# Shaping a Nanobody Against Ribonuclease VapC

The target is an archaeal VapC, a member of a ribonuclease family known from toxin–antitoxin systems. Its site for this nanobody consists mainly of helices and adjoining loops.

Target sequence: MAELLDTSVVIELFKGNQKVLVQLSEDAEYALPSIVLFELLCGNLKPRQRLALEKMPVLDFDRTSAEIAGEIFRDLMSKGLRPPTKDLLIASTAIAHNATLYTCDADFERFKEYGLRVKVLER

Starting nanobody sequence: QLQLVESGGGLVQAGGSMRLSCAASGSISKYDFGWHRQAPGKQRELVAAILGDTTYYDDSVKGRFTISRDNTKNTVYLQMNSLKVEDTAVYYCARIRPLAWSGNYWGQGTQVTVSS

Structure prediction before any mutation:
């Protein structure tokens, strides 16, 4: 079972937030959705942060992810609940790869009805 | 939980060399490690790390210190050459998580004292 980190968690780890760190298992292998990697690379990364990202496994937003995202998008739009695109792509990546998403953003819980397993961490 | 025990510290003259060892209670092959140090009155700082086959060094020790691992002996090493008085500190070995460059558990450490 893969364990995925959302951008919010990575940012808190970059800040040295011990509260977030202790909520992550030391024995689990964590990966990043490719969309999260993109977001992080858009920022001003210290050399040490960039090196850590290069070490991290990445799960791609692939064809299955896109199909899932499209279905969720259409369903949410039919209900007047347009999702932020970034969150939809990240959630759909996690669903497609049968992965649990770790995030500090409780808004991801809206995707549980579409099969997202999510753990919301306290920061 | 993997247990880590540091050894090899002591008193050494400036310009000298010393090797620290970090013995693990089990296999280390799938984990990443770092050496941190804490001088009196200062915050603990990362000195060197080994992430798989990749190494990282703080600028203050680059070229003088070498981190290595022996997976058959479940041991991580820090070779310290051309030691300076400012290298005086307690040195800690830790299993690190890549994004945090740190871990949750710190042992007693091993004292390194560099005299002029």
């Amino acid at each position: 079972m893969a364990e995925l980190l959302d951008t919010s968690v990575v940012i808190e780890l970059f800040k040295g937030n011990q509260k977030v760190l202790v909520q992550l298992s030391e024995d689990a292998e964590y990966a990043l959705p490719s969309i999260v990697l993109f977001e992080l690379l858009c920022g001003n990364l210290k050399p040490r942060q960039r090196l850590a990202l290069e070490k991290m496994p990445v799960l791609d937003f692939d064809r299955t992810s896109a199909e899932i995202a499209g279905e969720i998008f259409r369903d949410l739009m039919s209900k007047g609940l347009r999702p932020p695109t970034k969150d939809l792509l990240i959630a759909s990546t996690a669903i497609a790869h049968n992965a649990t998403l770790y995030t500090c953003d409780a808004d991801f819980e809206r995707f549980k009805e579409y099969g997202l397993r999510v753990k919301v961490l306290e920061r | 939980q993997l247990q880590l025990v540091e050894s090899g510290g002591g008193l050494v003259q400036a310009g000298g060399s010393m090797r620290l060892s970090c013995a693990a209670s089990g296999s280390i092959s799938k984990y990443d490690f770092g050496w941190h140090r804490q001088a009196p009155g200062k915050q603990r700082e990362l000195v060197a790390a080994i992430l798989g086959d990749t190494t990282y060094y703080d600028d203050s020790v680059k070229g003088r210190f070498t981190i290595s691992r022996d997976n058959t002996k479940n041991t991580v090493y820090l070779q310290m050459n051309s030691l300076k008085v400012e290298d005086t500190a307690v040195y800690y070995c830790a299993r690190i998580r890549p994004l945090a460059w740190s871990g949750n558990y710190w042992g007693q450490g091993t004292q390194v004292t560099v005299s002029s």

All structures and binding effects here are computed predictions, not experimental findings. Residues are numbered sequentially along each chain, without an antibody numbering scheme. Each mutant is made from the working design, the best binder so far.

## 1. Y105K

Problem: What does Y105K, in CDR3, do to affinity for the target?

Solution: It leaves predicted affinity about the same. Binder Y105 rests against target E26, whereas lysine finds no lasting partner despite the nearby negative charge. Binder R95 and R97 lose polar contacts, and binder T54 gains a hydrogen bond to target K55. The change is not kept.

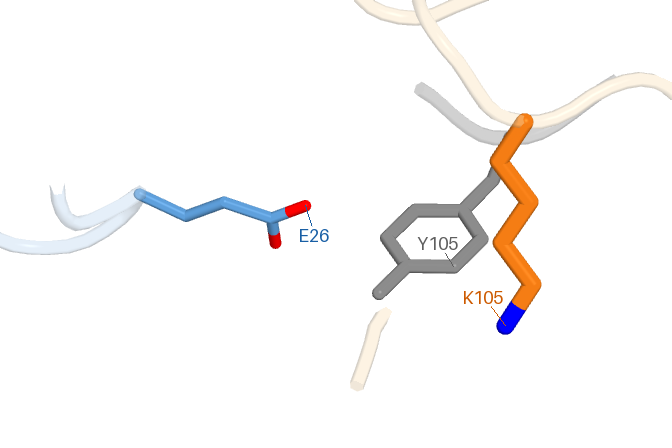
Y105K beside target E26, with the old side chain gray, the new one orange and the target blue. These views use one predicted model apiece and draw its polar contacts as dashes; the text goes by what most predictions agree on, which may be fewer bonds.

## 2. W101R

Problem: Following W101R, in CDR3, how does the binder compare with the working design?

Solution: It is predicted to bind far worse. Binder W101 lies against target R48, L51 and A52 and hydrogen-bonds to the R48 backbone. The mutant cannot be placed reliably, but a flexible cation is probably a poor substitute for a broad ring beside a target arginine.

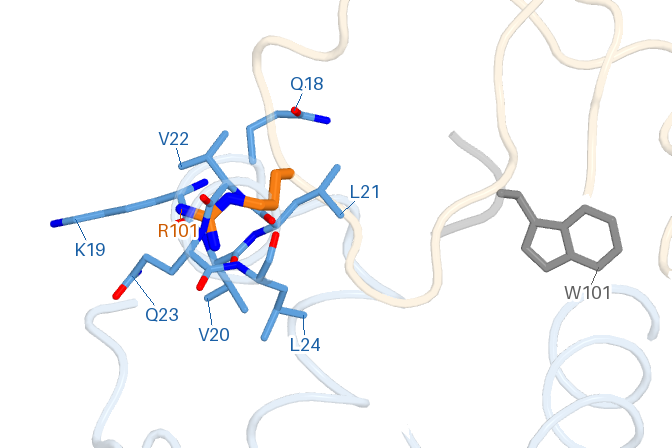
W101R laid onto the working design's pose, with target residues Q18 through L24.

## 3. L51Y and Y105K

Problem: Is the mutant combining L51Y in CDR2 with Y105K in CDR3 a poorer binder than the working design?

Solution: Yes, a far poorer one in the prediction, with no dependable binding arrangement. In the working design, binder L51 touches target L51 and K55, and binder Y105 touches target E26. Since Y105K alone matters little, suspicion falls on the bulky tyrosine, although a combined effect remains possible.

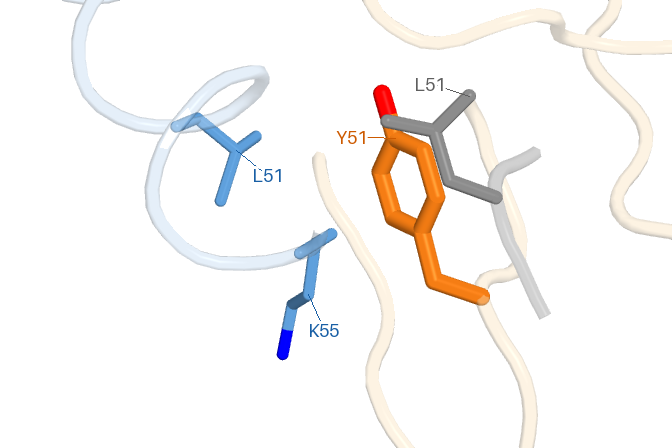
Binder change L51Y with target L51 and K55.

## 4. Y56K

Problem: Does Y56K, in CDR2, make the binder stick better to the target?

Solution: No, it makes modelled binding far worse. The ring of binder Y56 lies against target R48, and the mutant has no trustworthy placement. Lysine plausibly both removes that flat surface and brings like charges together.

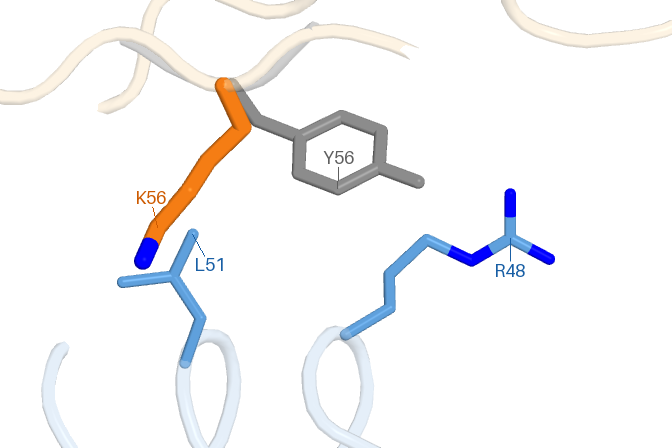
Y56K laid onto the working design's pose, with target R48 and L51.

## 5. R95Y

Problem: What effect does R95Y, in CDR3, have on affinity?

Solution: Computed affinity hardly moves. Binder R95 hydrogen-bonds to the backbone of target E26 and forms a salt bridge with target D27; tyrosine keeps neither. Binder R97 trades its polar contacts for a bond to the target E26 backbone and packing against target Y30, which may compensate. The starting sequence remains the working design.

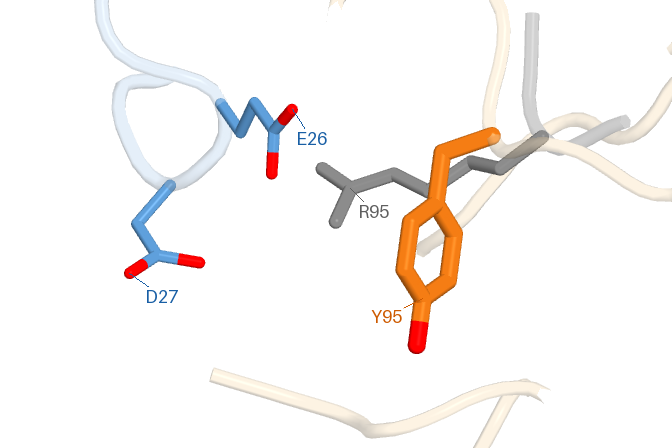
R95Y with target E26 and D27.

## 6. Y105F

Problem: After Y105F, how does binding compare with that of the working design?

Solution: It is predicted to be comparable. Phenylalanine sits against target E26 as tyrosine does, suggesting that the hydroxyl is dispensable. New contacts from binder T54 to target K55 and from binder N104 to target V22 bring no clear benefit, and the change is set aside.

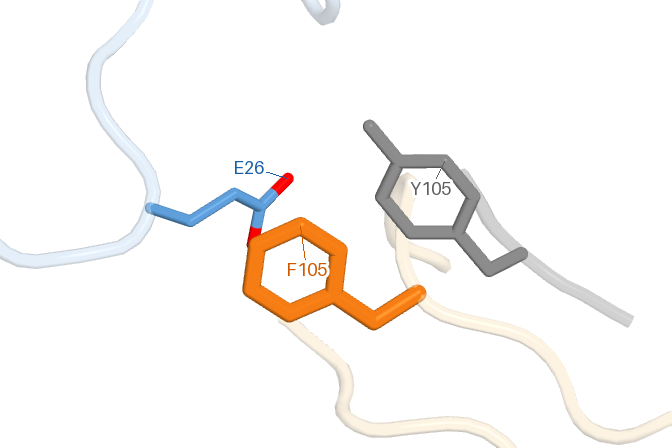
Y105F beside target E26.

## 7. R97F

Problem: Is the CDR3 mutant R97F a weaker binder than the working design?

Solution: No, it is predicted to be far stronger. Binder R97 touches target L21, hydrogen-bonds to the backbones of target L21 and L24, and pairs with target E26. Phenylalanine gives up the polar links and nestles against target L21, L24 and Y30, so this patch seems to reward nonpolar packing over charge pairing. Binder N104 also shifts from target E26 to L21. R97F is carried forward.

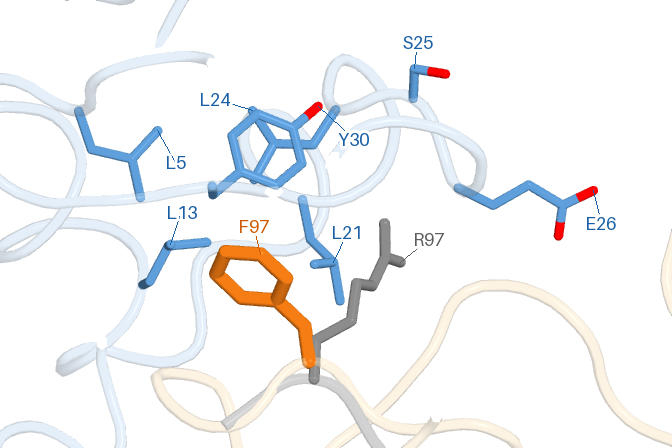
R97F among target L5, L13, L21, L24, E26 and Y30.

## 8. L99Y

Problem: Does L99Y, in CDR3, tighten the binder's hold on the target?

Solution: No, predicted binding becomes far worse. Binder L99 fits among target V10, L13, F14, A52 and M56. Tyrosine keeps target L13 and M56 but otherwise meets L5, L24 and Y30, while binder F97 loses those last two partners. The larger ring apparently leaves leucine's pocket and competes with its neighbour.

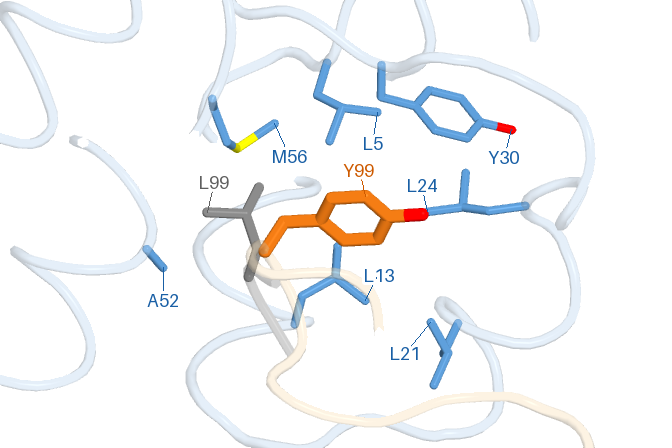
L99Y among target L5, L13, L24, Y30, A52 and M56.

## 9. A100S

Problem: What does A100S, in CDR3, do to affinity?

Solution: Expected affinity stays roughly level. Binder A100 touches target L13 and L21, while serine retains only L13. The backbone of binder G103 gains a hydrogen bond to target Q18. A small polar side chain seems tolerable here, but the working design keeps alanine.

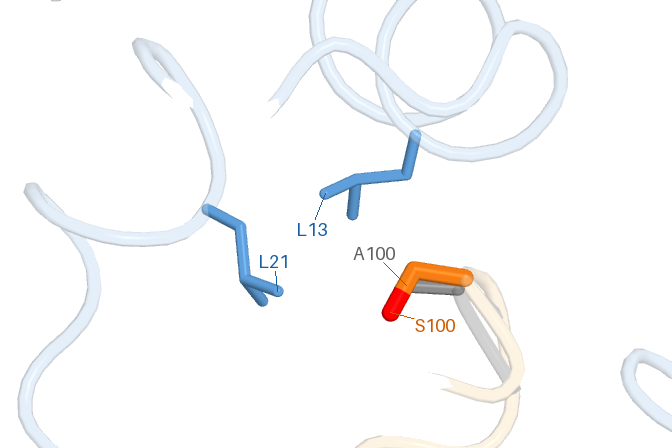
A100S with target L13 and L21.

## 10. R95N

Problem: Following R95N, how does the binder measure up against the working design?

Solution: It is predicted to bind better. Binder R95 now leans on target E26 and bonds to its backbone; the shorter asparagine also hydrogen-bonds to E26. Binder N104 regains its bond to that glutamate, while binder K30 forms a salt bridge, and binder Y31 a hydrogen bond, with target D27. The compact side chain may let these neighbours reach the acidic loop. R95N joins R97F in the working design.

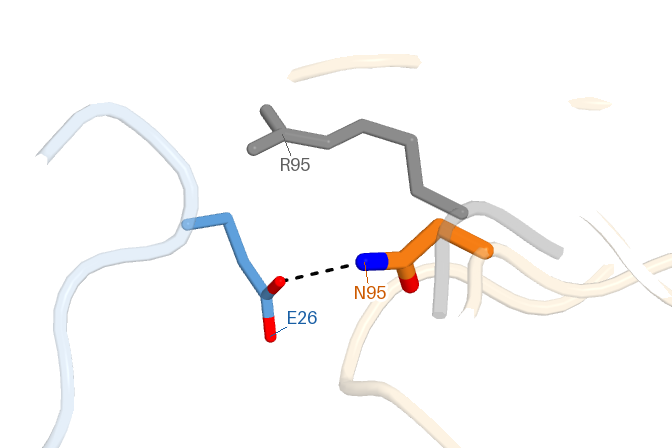
R95N beside target E26.

## 11. P98N

Problem: Is the CDR3 mutant P98N a poorer binder than the working design?

Solution: Yes, its computed binding is poorer. Asparagine preserves proline's contact with target A52 and adds a hydrogen bond to its backbone, so the contacts do not explain the decline. Partly burying a polar amide may carry a cost.

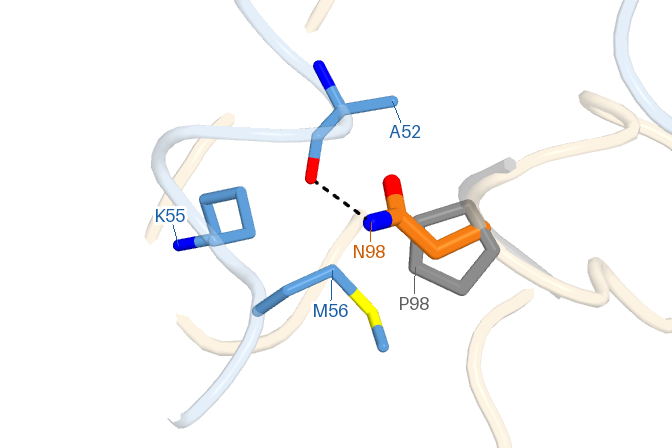
P98N with target A52, K55 and M56.

## 12. L99D and W101Q

Problem: Do L99D and W101Q together help the binder stick?

Solution: No, predicted binding is far worse, and no convincing complex emerges. Aspartate puts a charge where binder L99 fills a nonpolar pocket, and glutamine removes the ring covering target R48, L51 and A52. Either could be damaging, and this mutant cannot separate them.

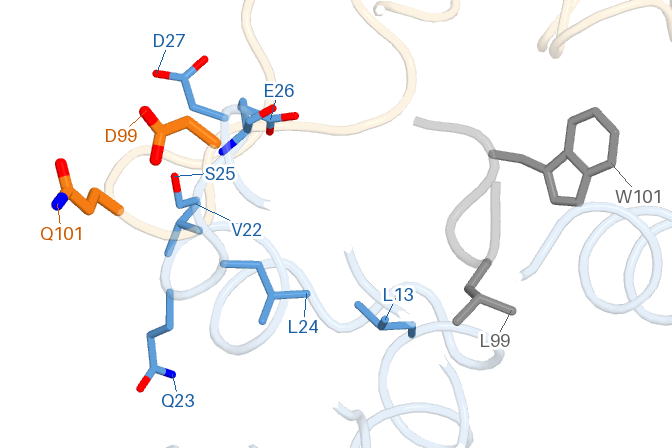
L99D and W101Q laid onto the working design's pose, with target L13 and V22 through D27.

## 13. P98W

Problem: How does P98W affect affinity for the target?

Solution: It reduces predicted affinity. Tryptophan reaches target L51 and K55 as well as proline's partner, A52. However, binder L51 and T54 lose their hydrogen bonds to target K55, and binder L51 no longer packs there. The large ring seems to crowd CDR2 away from the lysine.

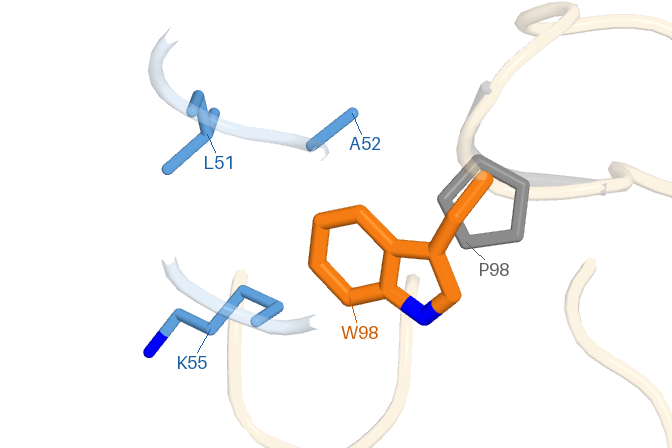
P98W with target L51, A52 and K55.

## 14. N95S and F97Y

Problem: With N95S and F97Y, how does the binder compare with the working design?

Solution: It is modelled to bind far worse. Serine still hydrogen-bonds to target E26. Tyrosine keeps target L13, L21, L24 and Y30 but loses L5, which binder F97 reaches in the working design. Binder N104 also loses its bonds to target L21 and E26. A hydroxyl in a nonpolar patch is a plausible cause, but neither change is tested alone.

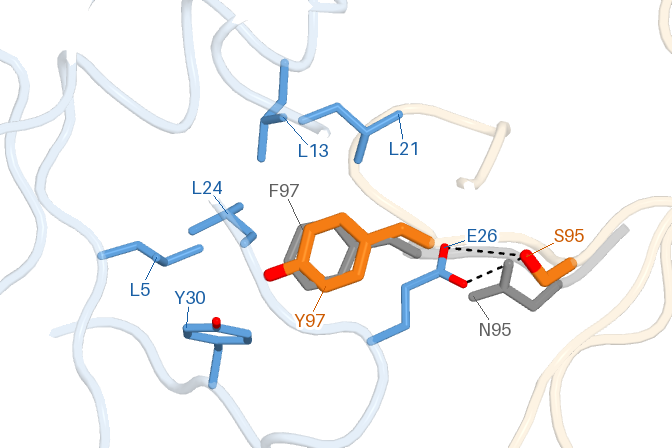
N95S and F97Y with target L5, L13, L21, L24, E26 and Y30.

## 15. W101Y

Problem: Is the W101Y mutant a weaker binder than the working design?

Solution: Yes, it is predicted to be weaker. Tyrosine keeps tryptophan's backbone bond to target R48 and its packing with R48 and A52, but misses target L51. Elsewhere, binder L51 loses its bond to target K55 and binder A100 leaves target L21, though binder L99 gains target L53. The smaller ring probably covers this helix less well.

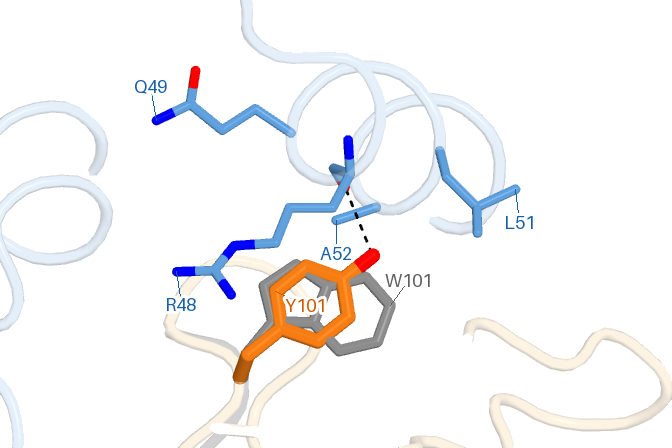
W101Y with target R48, Q49, L51 and A52.

## 16. F97M and P98V

Problem: Do F97M and P98V make the binder stick better?

Solution: Yes, they improve predicted binding. Methionine lies against target L21, L24, E26 and Y30, without phenylalanine's contacts to L5 and L13. Valine adds target K55 and M56 to proline's A52, and binder framework residue L46 meets target R48. The two nonpolar side chains may fit better as a pair, but neither can be credited alone. Both are kept.

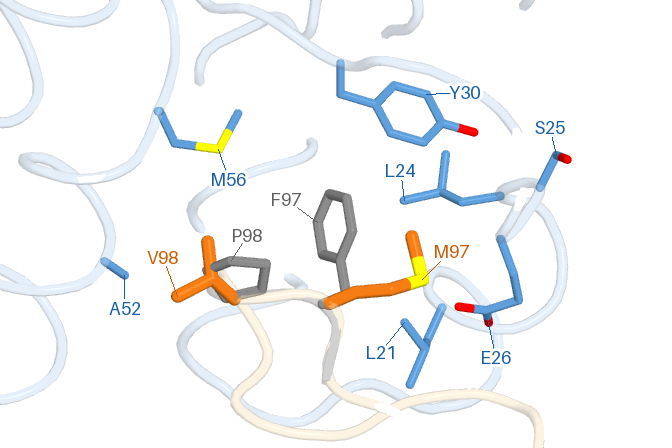
F97M and P98V with target L21, L24, E26, Y30, A52 and M56.

## What the target wants from a binder

The best design overall carries R95N, R97M and P98V. It is predicted to bind far better than the start, with a confidently modelled interface.

Final sequence: QLQLVESGGGLVQAGGSMRLSCAASGSISKYDFGWHRQAPGKQRELVAAILGDTTYYDDSVKGRFTISRDNTKNTVYLQMNSLKVEDTAVYYCANIMVLAWSGNYWGQGTQVTVSS

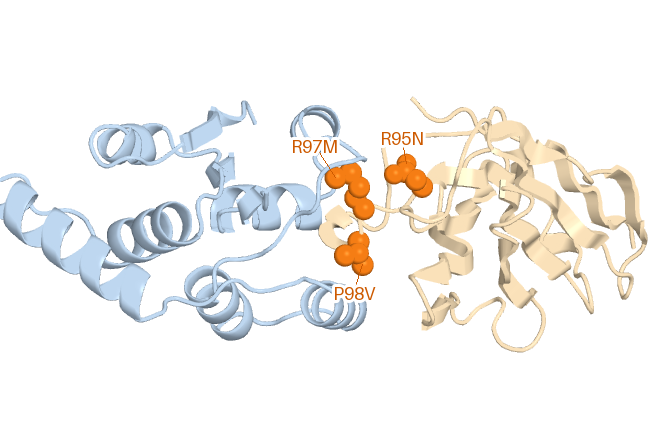
The final complex, with the target pale blue, the binder pale orange and side chains that differ from the start as orange spheres.

The predictions favor a nonpolar CDR3 core. Binder L99 fills the pocket around target V10, L13 and F14, while binder W101 covers target R48 and L51, with binder Y56 also against R48. Binder position 97 suits a hydrophobic side chain facing target L21, L24 and Y30: phenylalanine, or better still methionine paired with valine at 98.

Around that core, they favor polar links from binder N95 and N104 to target E26, from binder Y31 to target D27, and from CDR2 to target K55. Binder positions 100 and 105 tolerate the single changes tried.

They disfavor lysine at binder position 56, tyrosine at 99, arginine or tyrosine at 101, and asparagine or tryptophan at 98. L51Y, L99D, W101Q, N95S and F97Y also warrant caution, though each appears only alongside another change.